User: The target is a DUF1828 domain-containing protein from Comamonadaceae.

Target sequence: MPLDIGFLRQDGTHDCRLQLQNDGCYWFLHPWFVRVQETTGRYVDLYGDAQFHESNGLSALAHAISQARTAAGTQPREWRVHTGTQLKPVPQELYDTVQRAELLKTIERFQALVEEAKSRGATLYFWGD

Starting binder: SPMRMLREFVERLKERFPGHTLAAYQEVARLVASNATTEEEMAAFQAEIEENVDAYVAFVMGR

The two are predicted to dock like this:
């Protein structure tokens, strides 16, 4: 299923605010997630959990998302993003066709969520199940 | 579920075959997701990868 992004409520339930899929949006963002891991030790893992807070990586994530937003804005109206490699039954590289406008909408929602976490002093959670 | 299997696979790779980045383990898990549709196929391919982890990491990171 998707990677869920949001906040933990006081009663321990998940306030899921945004989802990333195993698709062109996640994989477009992936190089920036790698850079965040390199600087903070925290990784936005499609298949795992993560937490970001002001004291622990949230500013680095915010910076990375801002850079990704700029990069998305320079793309053609649509283009292909690599999403996987099939080896069987026939070898082929797998791609999604990504619409710039839709990608920017998702990135902007993500950016707004990170800014909300910063303003609230809250931990932003990523749930990869 | 397929996603739980992939999550558990990544954790197993990290634990048993340390020395790679989390991104590398995720790329290897993506390879499983691209090449198996049933849980039986996933388990079989995961086992194959576990016999050759460094080779599969080199493949996904160097292609």
């Amino acid at each position: 299923m998707p990677l869920d992004i949001g906040f933990l409520r006081q009663d321990g339930t998940h306030d899921c605010r945004l989802q990333l899929q195993n698709d062109g949006c996640y994989w477009f963002l992936h190089p920036w997630f790698v850079r965040v891991q390199e600087t903070t030790g925290r990784y936005v893992d499609l298949y795992g959990d993560a937490q970001f807070h002001e004291s622990n990586g949230l500013s680095a994530l915010a910076h990375a998302i801002s850079q990704a937003r700029t990069a998305a804005g320079t793309q053609p109206r649509e283009w292909r993003v690599h999403t996987g490699t099939q080896l069987k039954p026939v070898p082929q590289e797998l791609y999604d066709t990504v619409q710039r406008a839709e990608l920017l909408k998702t990135i902007e929602r993500f950016q707004a969520l990170v800014e909300e976490a910063k303003s609230r002093g809250a931990t932003l959670y990523f749930w990869g199940d | 579920s397929p996603m739980r299997m992939l999550r558990e696979f990544v954790e197993r790779l990290k634990e048993r075959f340390p020395g790679h980045t989390l991104a590398a383990y995720q790329e290897v898990a993506r390879l499983v997701a691209s090449n198996a549709t049933t849980e039986e196929e996933m388990a079989a391919f995961q086992a194959e990868i576990e016999e050759n982890v460094d080779a599969y990491v080199a493949f996904v990171m160097g292609r």

All structures and binding outcomes here are computed, not measured.

What does M3→R do to the binder?

Model: The starting design has no reliable pose, so M3, in its first helix, has no assignable contacts. The mutant underperforms in silico. It also lacks a dependable pose, leaving the cause unexplained, and the start remains the current lead.

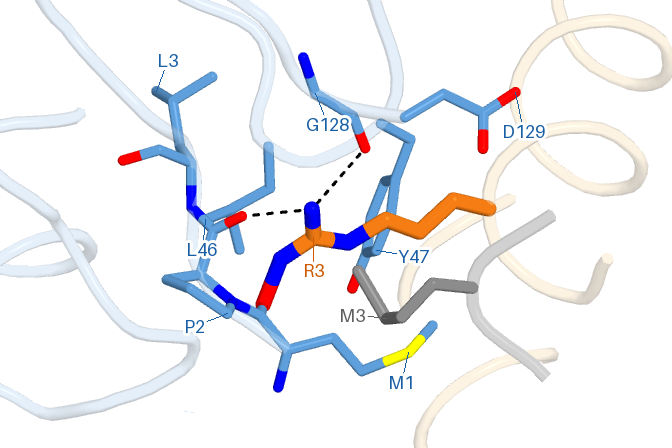
M3→R near target M1, Y47 and G128, with the old side chain gray, the new one orange and target residues blue. These views use one predicted model apiece and draw its polar contacts as dashes; the description keeps to bonds found in a majority of the models.

User: What about A23→V, in helix 2?

Model: A23 likewise has no known partners. This mutant is a far better predicted binder and becomes the current lead. A credible pose emerges, with V23 against target V34 and Y43. Valine's extra methyl groups probably anchor the helix on this hydrophobic patch.

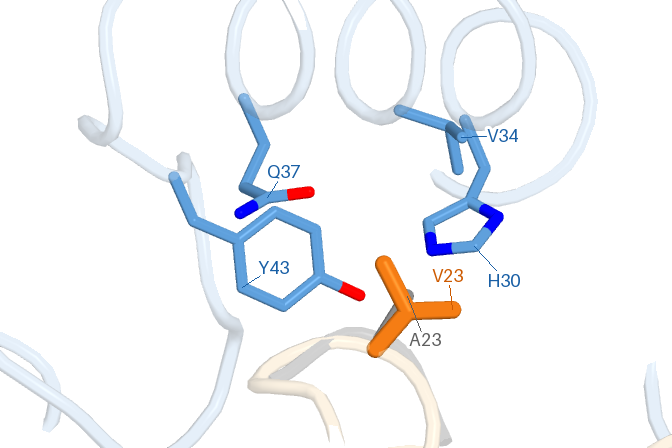
A23→V beside target V34 and Y43.

User: And M3→R, R7→Q and L22→M together?

Model: Binder M3 touches target M1 and Y47, binder R7 forms salt bridges with target D49 and D129, and binder L22 meets target Q37 and Y43. The combination is predicted to be severely damaging. The pose becomes uncertain, perhaps because neutral glutamine cannot replace those salt bridges.

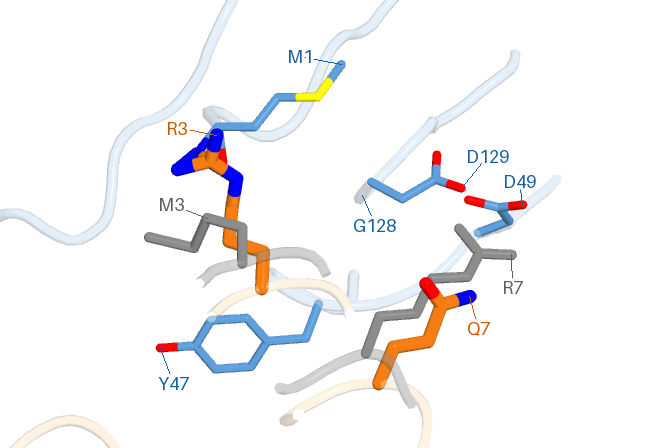
M3→R and R7→Q near target Y47, D49 and D129.

User: How does R30→T fare?

Model: Binder R30, in helix 2, lies against target W27 and hydrogen-bonds to the H82 and T83 backbone. Threonine is computed to be favorable and enters the current lead. It keeps the W27 contact and hydrogen-bonds to target Y47, suggesting that a compact polar group suits this spot.

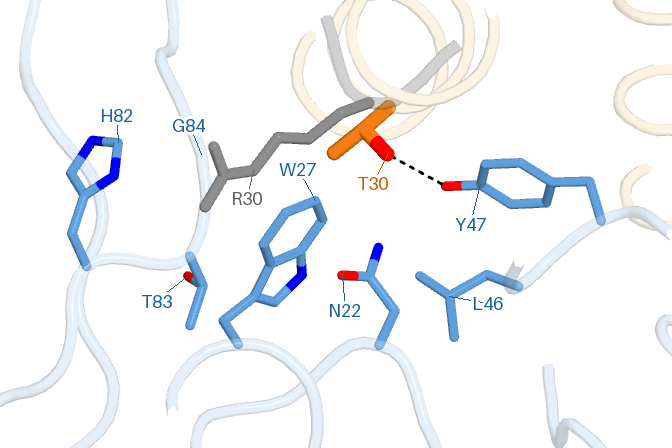
R30→T among target W27, Y47 and T83.

User: Suppose M3→R and E11→Q accompany the reversion T30→R?

Model: Binder M3 touches target M1, binder E11 has no persistent partner, and binder T30 contacts target W27 and Y47. The mutant outperforms the current lead in silico, so all three changes carry forward. R30 regains target T83, Q11 stays free, and R3 hydrogen-bonds to the backbone of target M1, P2, L46 and G128. That network may explain the gain now that the binder has a settled pose, though arginine's effect is not isolated.

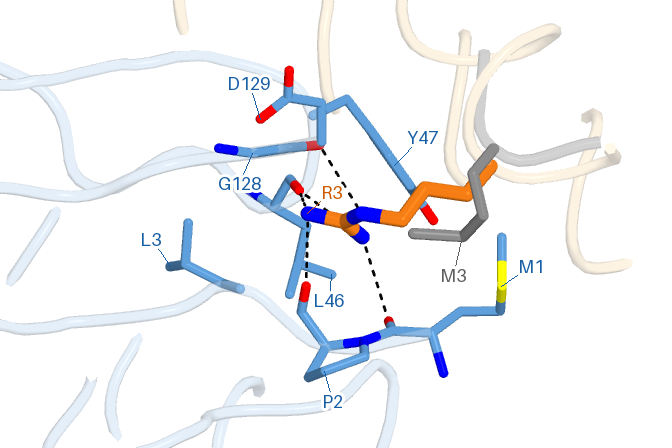
M3→R among target M1, P2, L46 and G128.

User: What happens with S34→P?

Model: Binder S34 rests on target G84. Proline makes a much poorer predicted binder, with no trustworthy pose. Lacking a backbone amide hydrogen, it probably distorts helix 2.

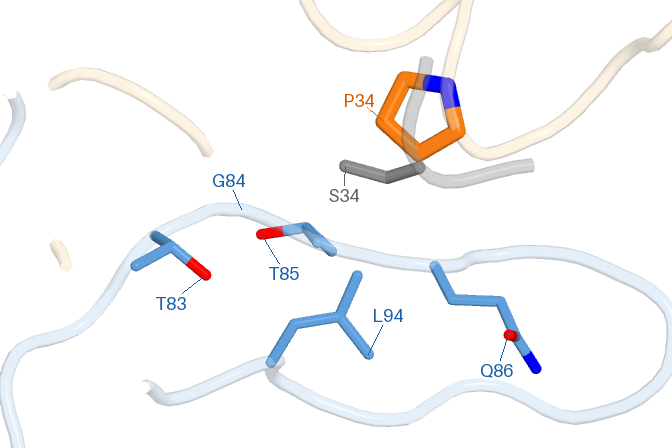
S34→P beside target G84 and T85.

User: How about L6→A, R7→M and S34→R?

Model: Binder L6 and R7 touch target Y47, R7 also pairs with target D49, and binder S34 meets target G84. This set is computed to be highly unfavorable, and no clear pose survives. Reduced packing, a lost charge pair or crowding near the target's strand could each contribute.

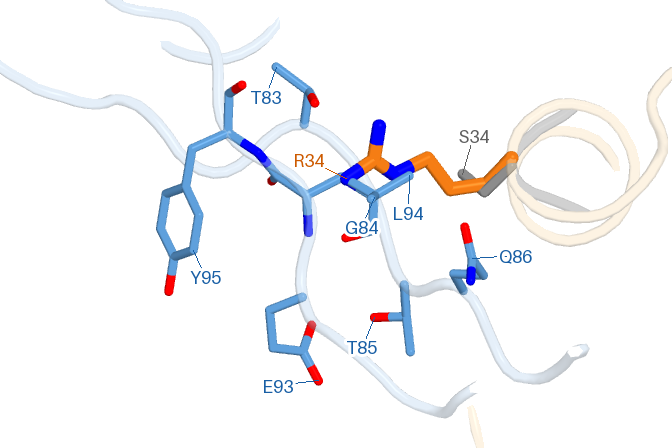
S34→R overlaid on the current lead's pose, near target G84 and T85.

User: And R7→Q with A29→Q and A33→I?

Model: Binder R7 pairs with target D49, binder A29 sits against target Y47, and binder A33 grazes target N22 and Y47. The mutant underperforms badly in silico. Its placement is unresolved; besides removing the charge, it may put too much bulk beside Y47.

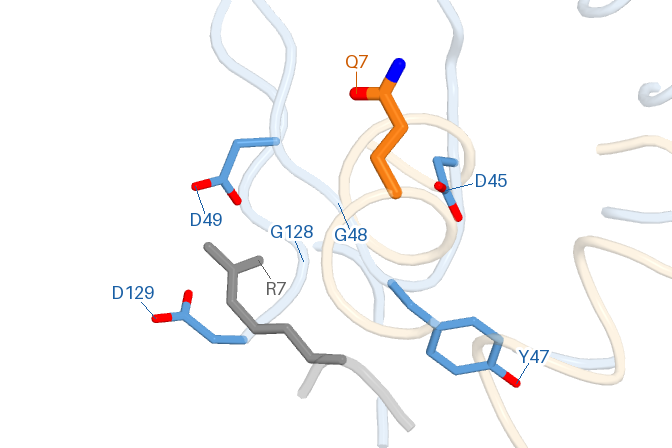
R7→Q overlaid on the current lead's pose, near target D49 and D129.

User: What of R3→K, R7→Y and F45→D?

Model: Binder R3 bonds to the target's backbone, binder R7 pairs with target D49, and F45, in binder helix 3, brushes target L87. The trio is predicted to be very damaging, leaving no reliable pose. Lysine offers fewer hydrogen bonds, tyrosine lacks the charge, and aspartate may disturb the binder's core, but these effects cannot be separated.

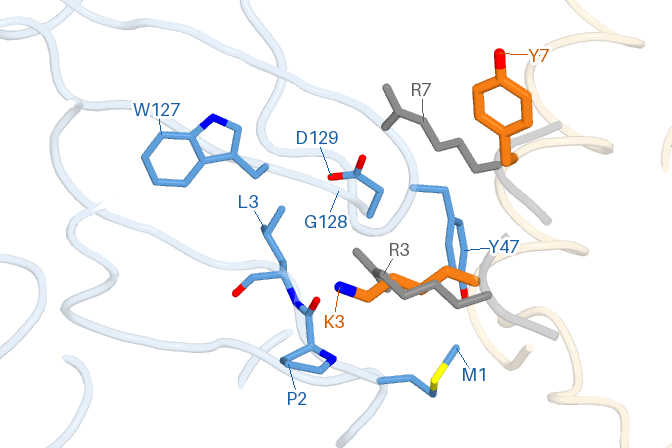
R3→K and R7→Y overlaid on the current lead's pose, near target M1, Y47 and D129.

User: What do V10→I, R30→Y and L31→I do?

Model: Binder V10 skims target D45 and Y47, binder R30 contacts target W27, T83 and G84, and binder L31 leans on target L87. The result is a far poorer predicted binder without a convincing pose. Tyrosine is the most drastic substitution, although either isoleucine could matter.

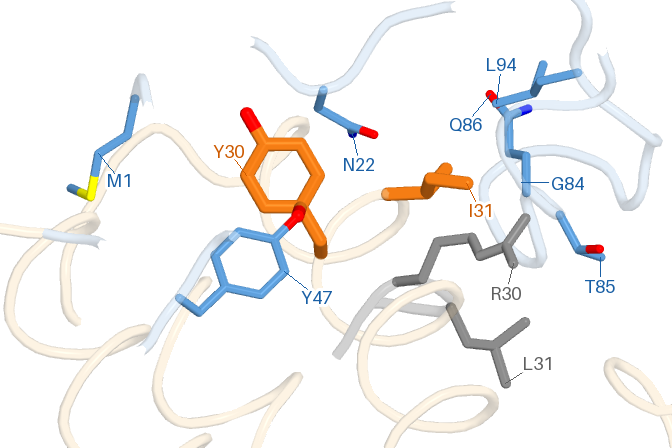
R30→Y and L31→I near target Y47, G84 and T85.

User: Consider L22→I, Q26→N and R30→N.

Model: Binder L22 touches target Y43. Binder Q26 hydrogen-bonds to target Y26, Y43 and the L46 backbone, and binder R30 to the target's T83 backbone. These mutations are predicted to be tolerated, with no real gain, so the current lead stays. I22 keeps target Y43, N26 bonds to target D45, and N30 to target N22 and T83. New polar contacts seem to offset those lost.

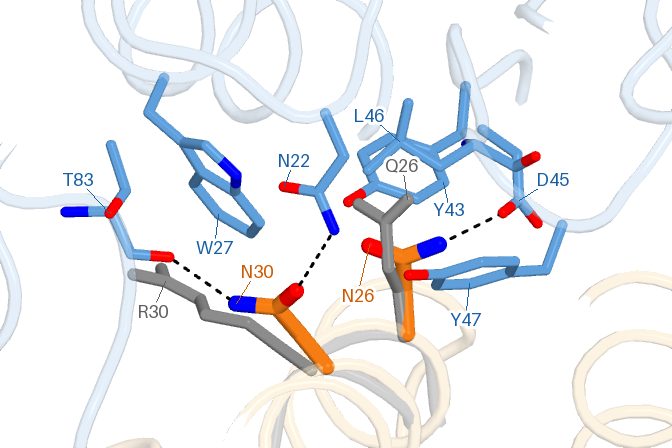
Q26→N and R30→N among target N22, D45 and T83.

User: And P2→R, Q26→V and A44→S?

Model: Of these binder residues, only Q26 steadily contacts the target, through those hydrogen bonds. The mutant is computed to be strongly unfavorable. R2 and S44 find no partners, while V26 touches target W27, H30 and Y43 without hydrogen bonding. Binder R7 also loses its salt bridge to target D49. Position 26 probably needs a polar side chain.

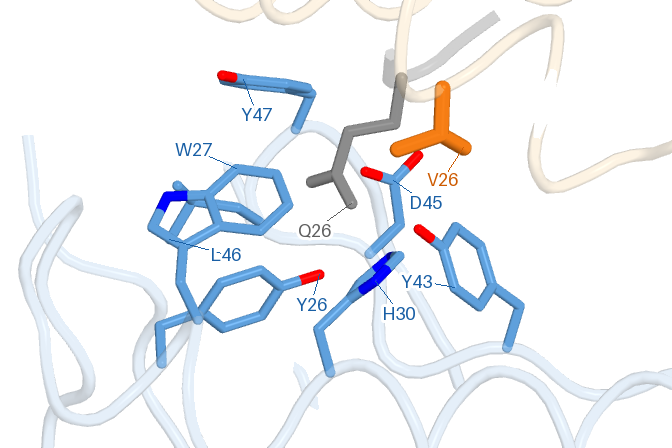
Q26→V among target W27, H30 and Y43.

User: What does R30→Y do alone?

Model: Binder R30 lies along target W27, T83 and G84. In silico, the mutant underperforms by a wide margin and loses its defined pose. Tyrosine alone is therefore enough, probably because its rigid ring fits poorly where flexible or small side chains can sit.

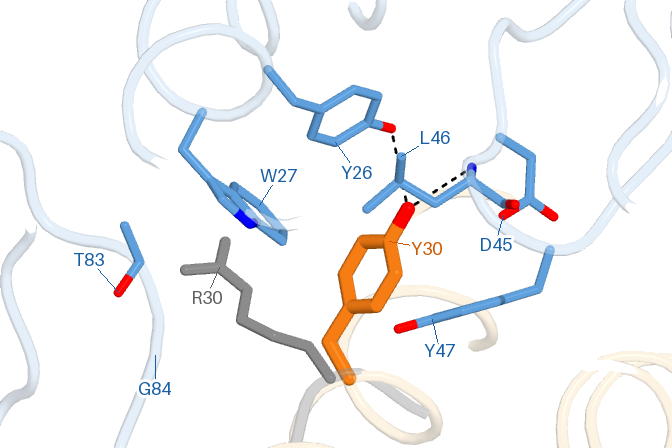
R30→Y near target W27, Y47 and T83.

User: How do R30→Q, N35→T and R63→Y fare?

Model: Binder R30 bonds to the backbone of target T83, binder N35 to that of target T85, L87 and K88, and the binder's terminal R63 to target T85. The set is predicted to be advantageous and gives the new current lead. Q30 keeps T83 and adds hydrogen bonds to target N22 and Y47. T35 retains the L87 backbone bond and nestles against K88, while Y63 has no lasting contact. Glutamine's added bonds plausibly help, but the credit cannot be divided.

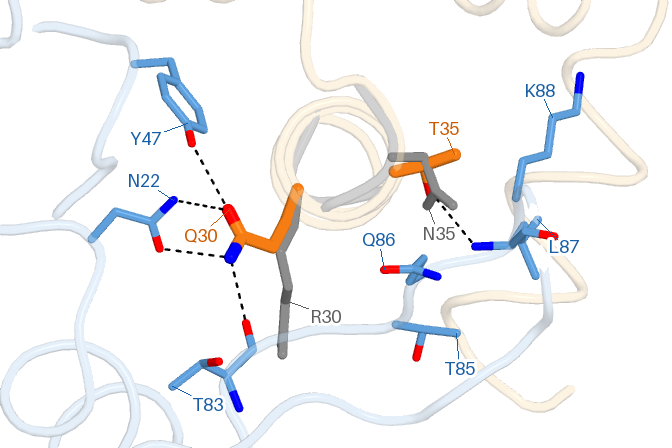
R30→Q and N35→T among target N22, Y47, T83 and L87.

User: What if R3→M, Q30→R and T35→N restore the starting residues?

Model: Binder R3 bonds to the backbone of target M1, L46 and G128, binder Q30 to target N22, Y47 and T83, and binder T35 to target L87. This mutant is a poorer predicted binder. N35 recovers its backbone bonds, but M3 merely touches target Y47, and R30 target W27 and G84. The hydrogen bonds lost at 3 and 30 likely outweigh that recovery.

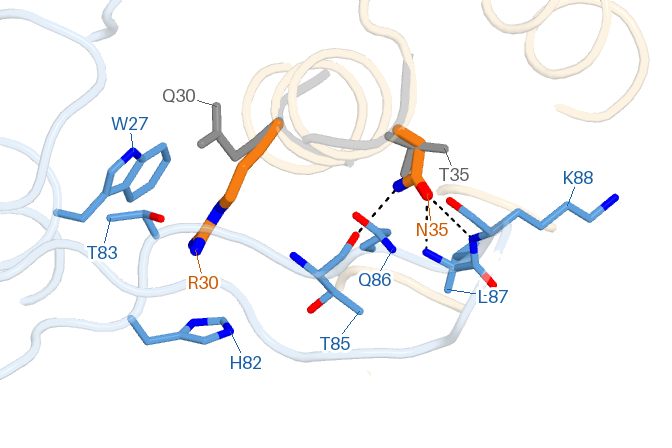
Q30→R and T35→N near target W27, T85 and L87.

User: What about R3→Q, R7→L and S34→G?

Model: Binder R3 holds the target's backbone, binder R7 pairs with target D49, and binder S34 rests on target G84 and T85. The changes are computed to be very unfavorable. Q3 keeps only its backbone bond to target M1, L7 packs without a salt bridge, and G34 makes only glancing contact. A new salt bridge from binder K14 to target D45 apparently cannot compensate.

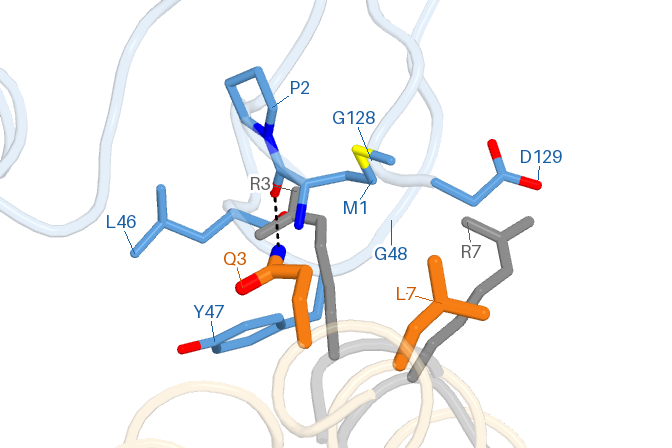
R3→Q and R7→L near target M1, Y47 and D129.

User: And R3→M, V23→A and T35→N?

Model: Binder R3 and T35 bond to the target's backbone, while binder V23 packs against target V34, Q37 and Y43. The mutant greatly underperforms in silico. M3 makes no hydrogen bonds, N35 regains its own, and A23 loses target V34. The earlier triple reversion kept valine and suffered less, which supports its role as an anchor.

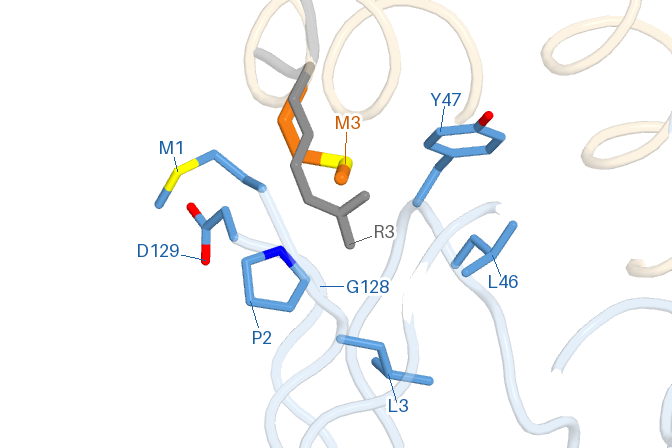
R3→M near target M1 and Y47.

User: What does E48→R do?

Model: E48, in binder helix 3, forms a salt bridge with target K88. Reversing its charge is predicted to be damaging. R48 sits close to the lysine, so repulsion probably replaces attraction, and binder F45 loses contact with K88 too.

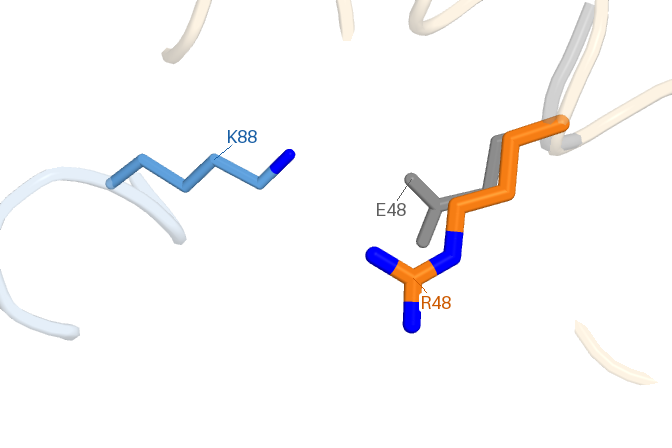
E48→R beside target K88.

User: How about R3→Y, L22→M and Q30→N?

Model: Binder R3 bonds to the target's backbone, binder L22 touches target Y43, and binder Q30 bonds to target N22, Y47 and T83. The mutant performs about equally in silico, leaving the current lead in place. M22 keeps Y43, and N30 keeps N22 and T83. Y3 retains the backbone bond to target L46 and lies against M1, Y47, G128 and D129, so broader packing may replace the missing hydrogen bonds.

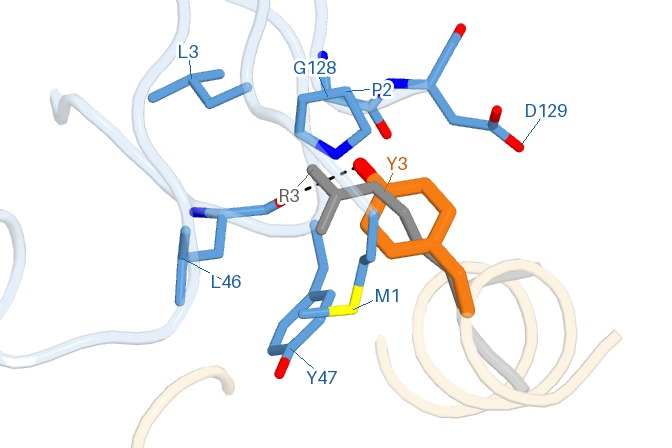
R3→Y among target M1, L46, Y47 and G128.

User: Which design is best overall, and what does this target want?

Model: The current lead, a far better predicted binder than the start, carries M3→R, E11→Q, A23→V, R30→Q, N35→T and R63→Y.

Final binder: SPRRMLREFVQRLKERFPGHTLVAYQEVAQLVASTATTEEEMAAFQAEIEENVDAYVAFVMGY

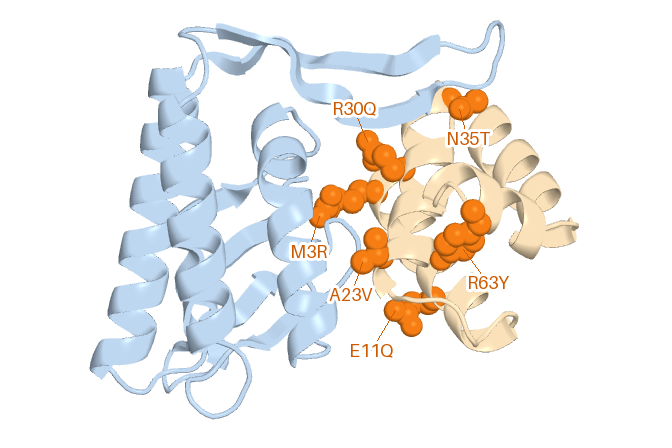
The final complex, with the target pale blue, the binder pale orange and side chains that differ from the start as orange spheres.

The predictions favor an interface centered on binder helix 2, with valine at 23 against target V34 and Y43, and glutamine or asparagine at 26 for hydrogen bonding. Position 30 suits a modest polar residue, such as glutamine, that reaches target N22, Y47 and T83. Binder L22 appears more permissive, accepting isoleucine or methionine in combinations.

On the flanks, they favor arginine or possibly tyrosine at binder position 3 to engage the target's backbone, arginine at 7 for target D49, and glutamate at 48 for target K88.

They disfavor alanine at 23, tyrosine at 30, proline at 34 and arginine at 48. Replacing binder R7, placing valine at 26 and enlarging binder A29 and A33 also look risky, though that evidence comes only from combined mutations.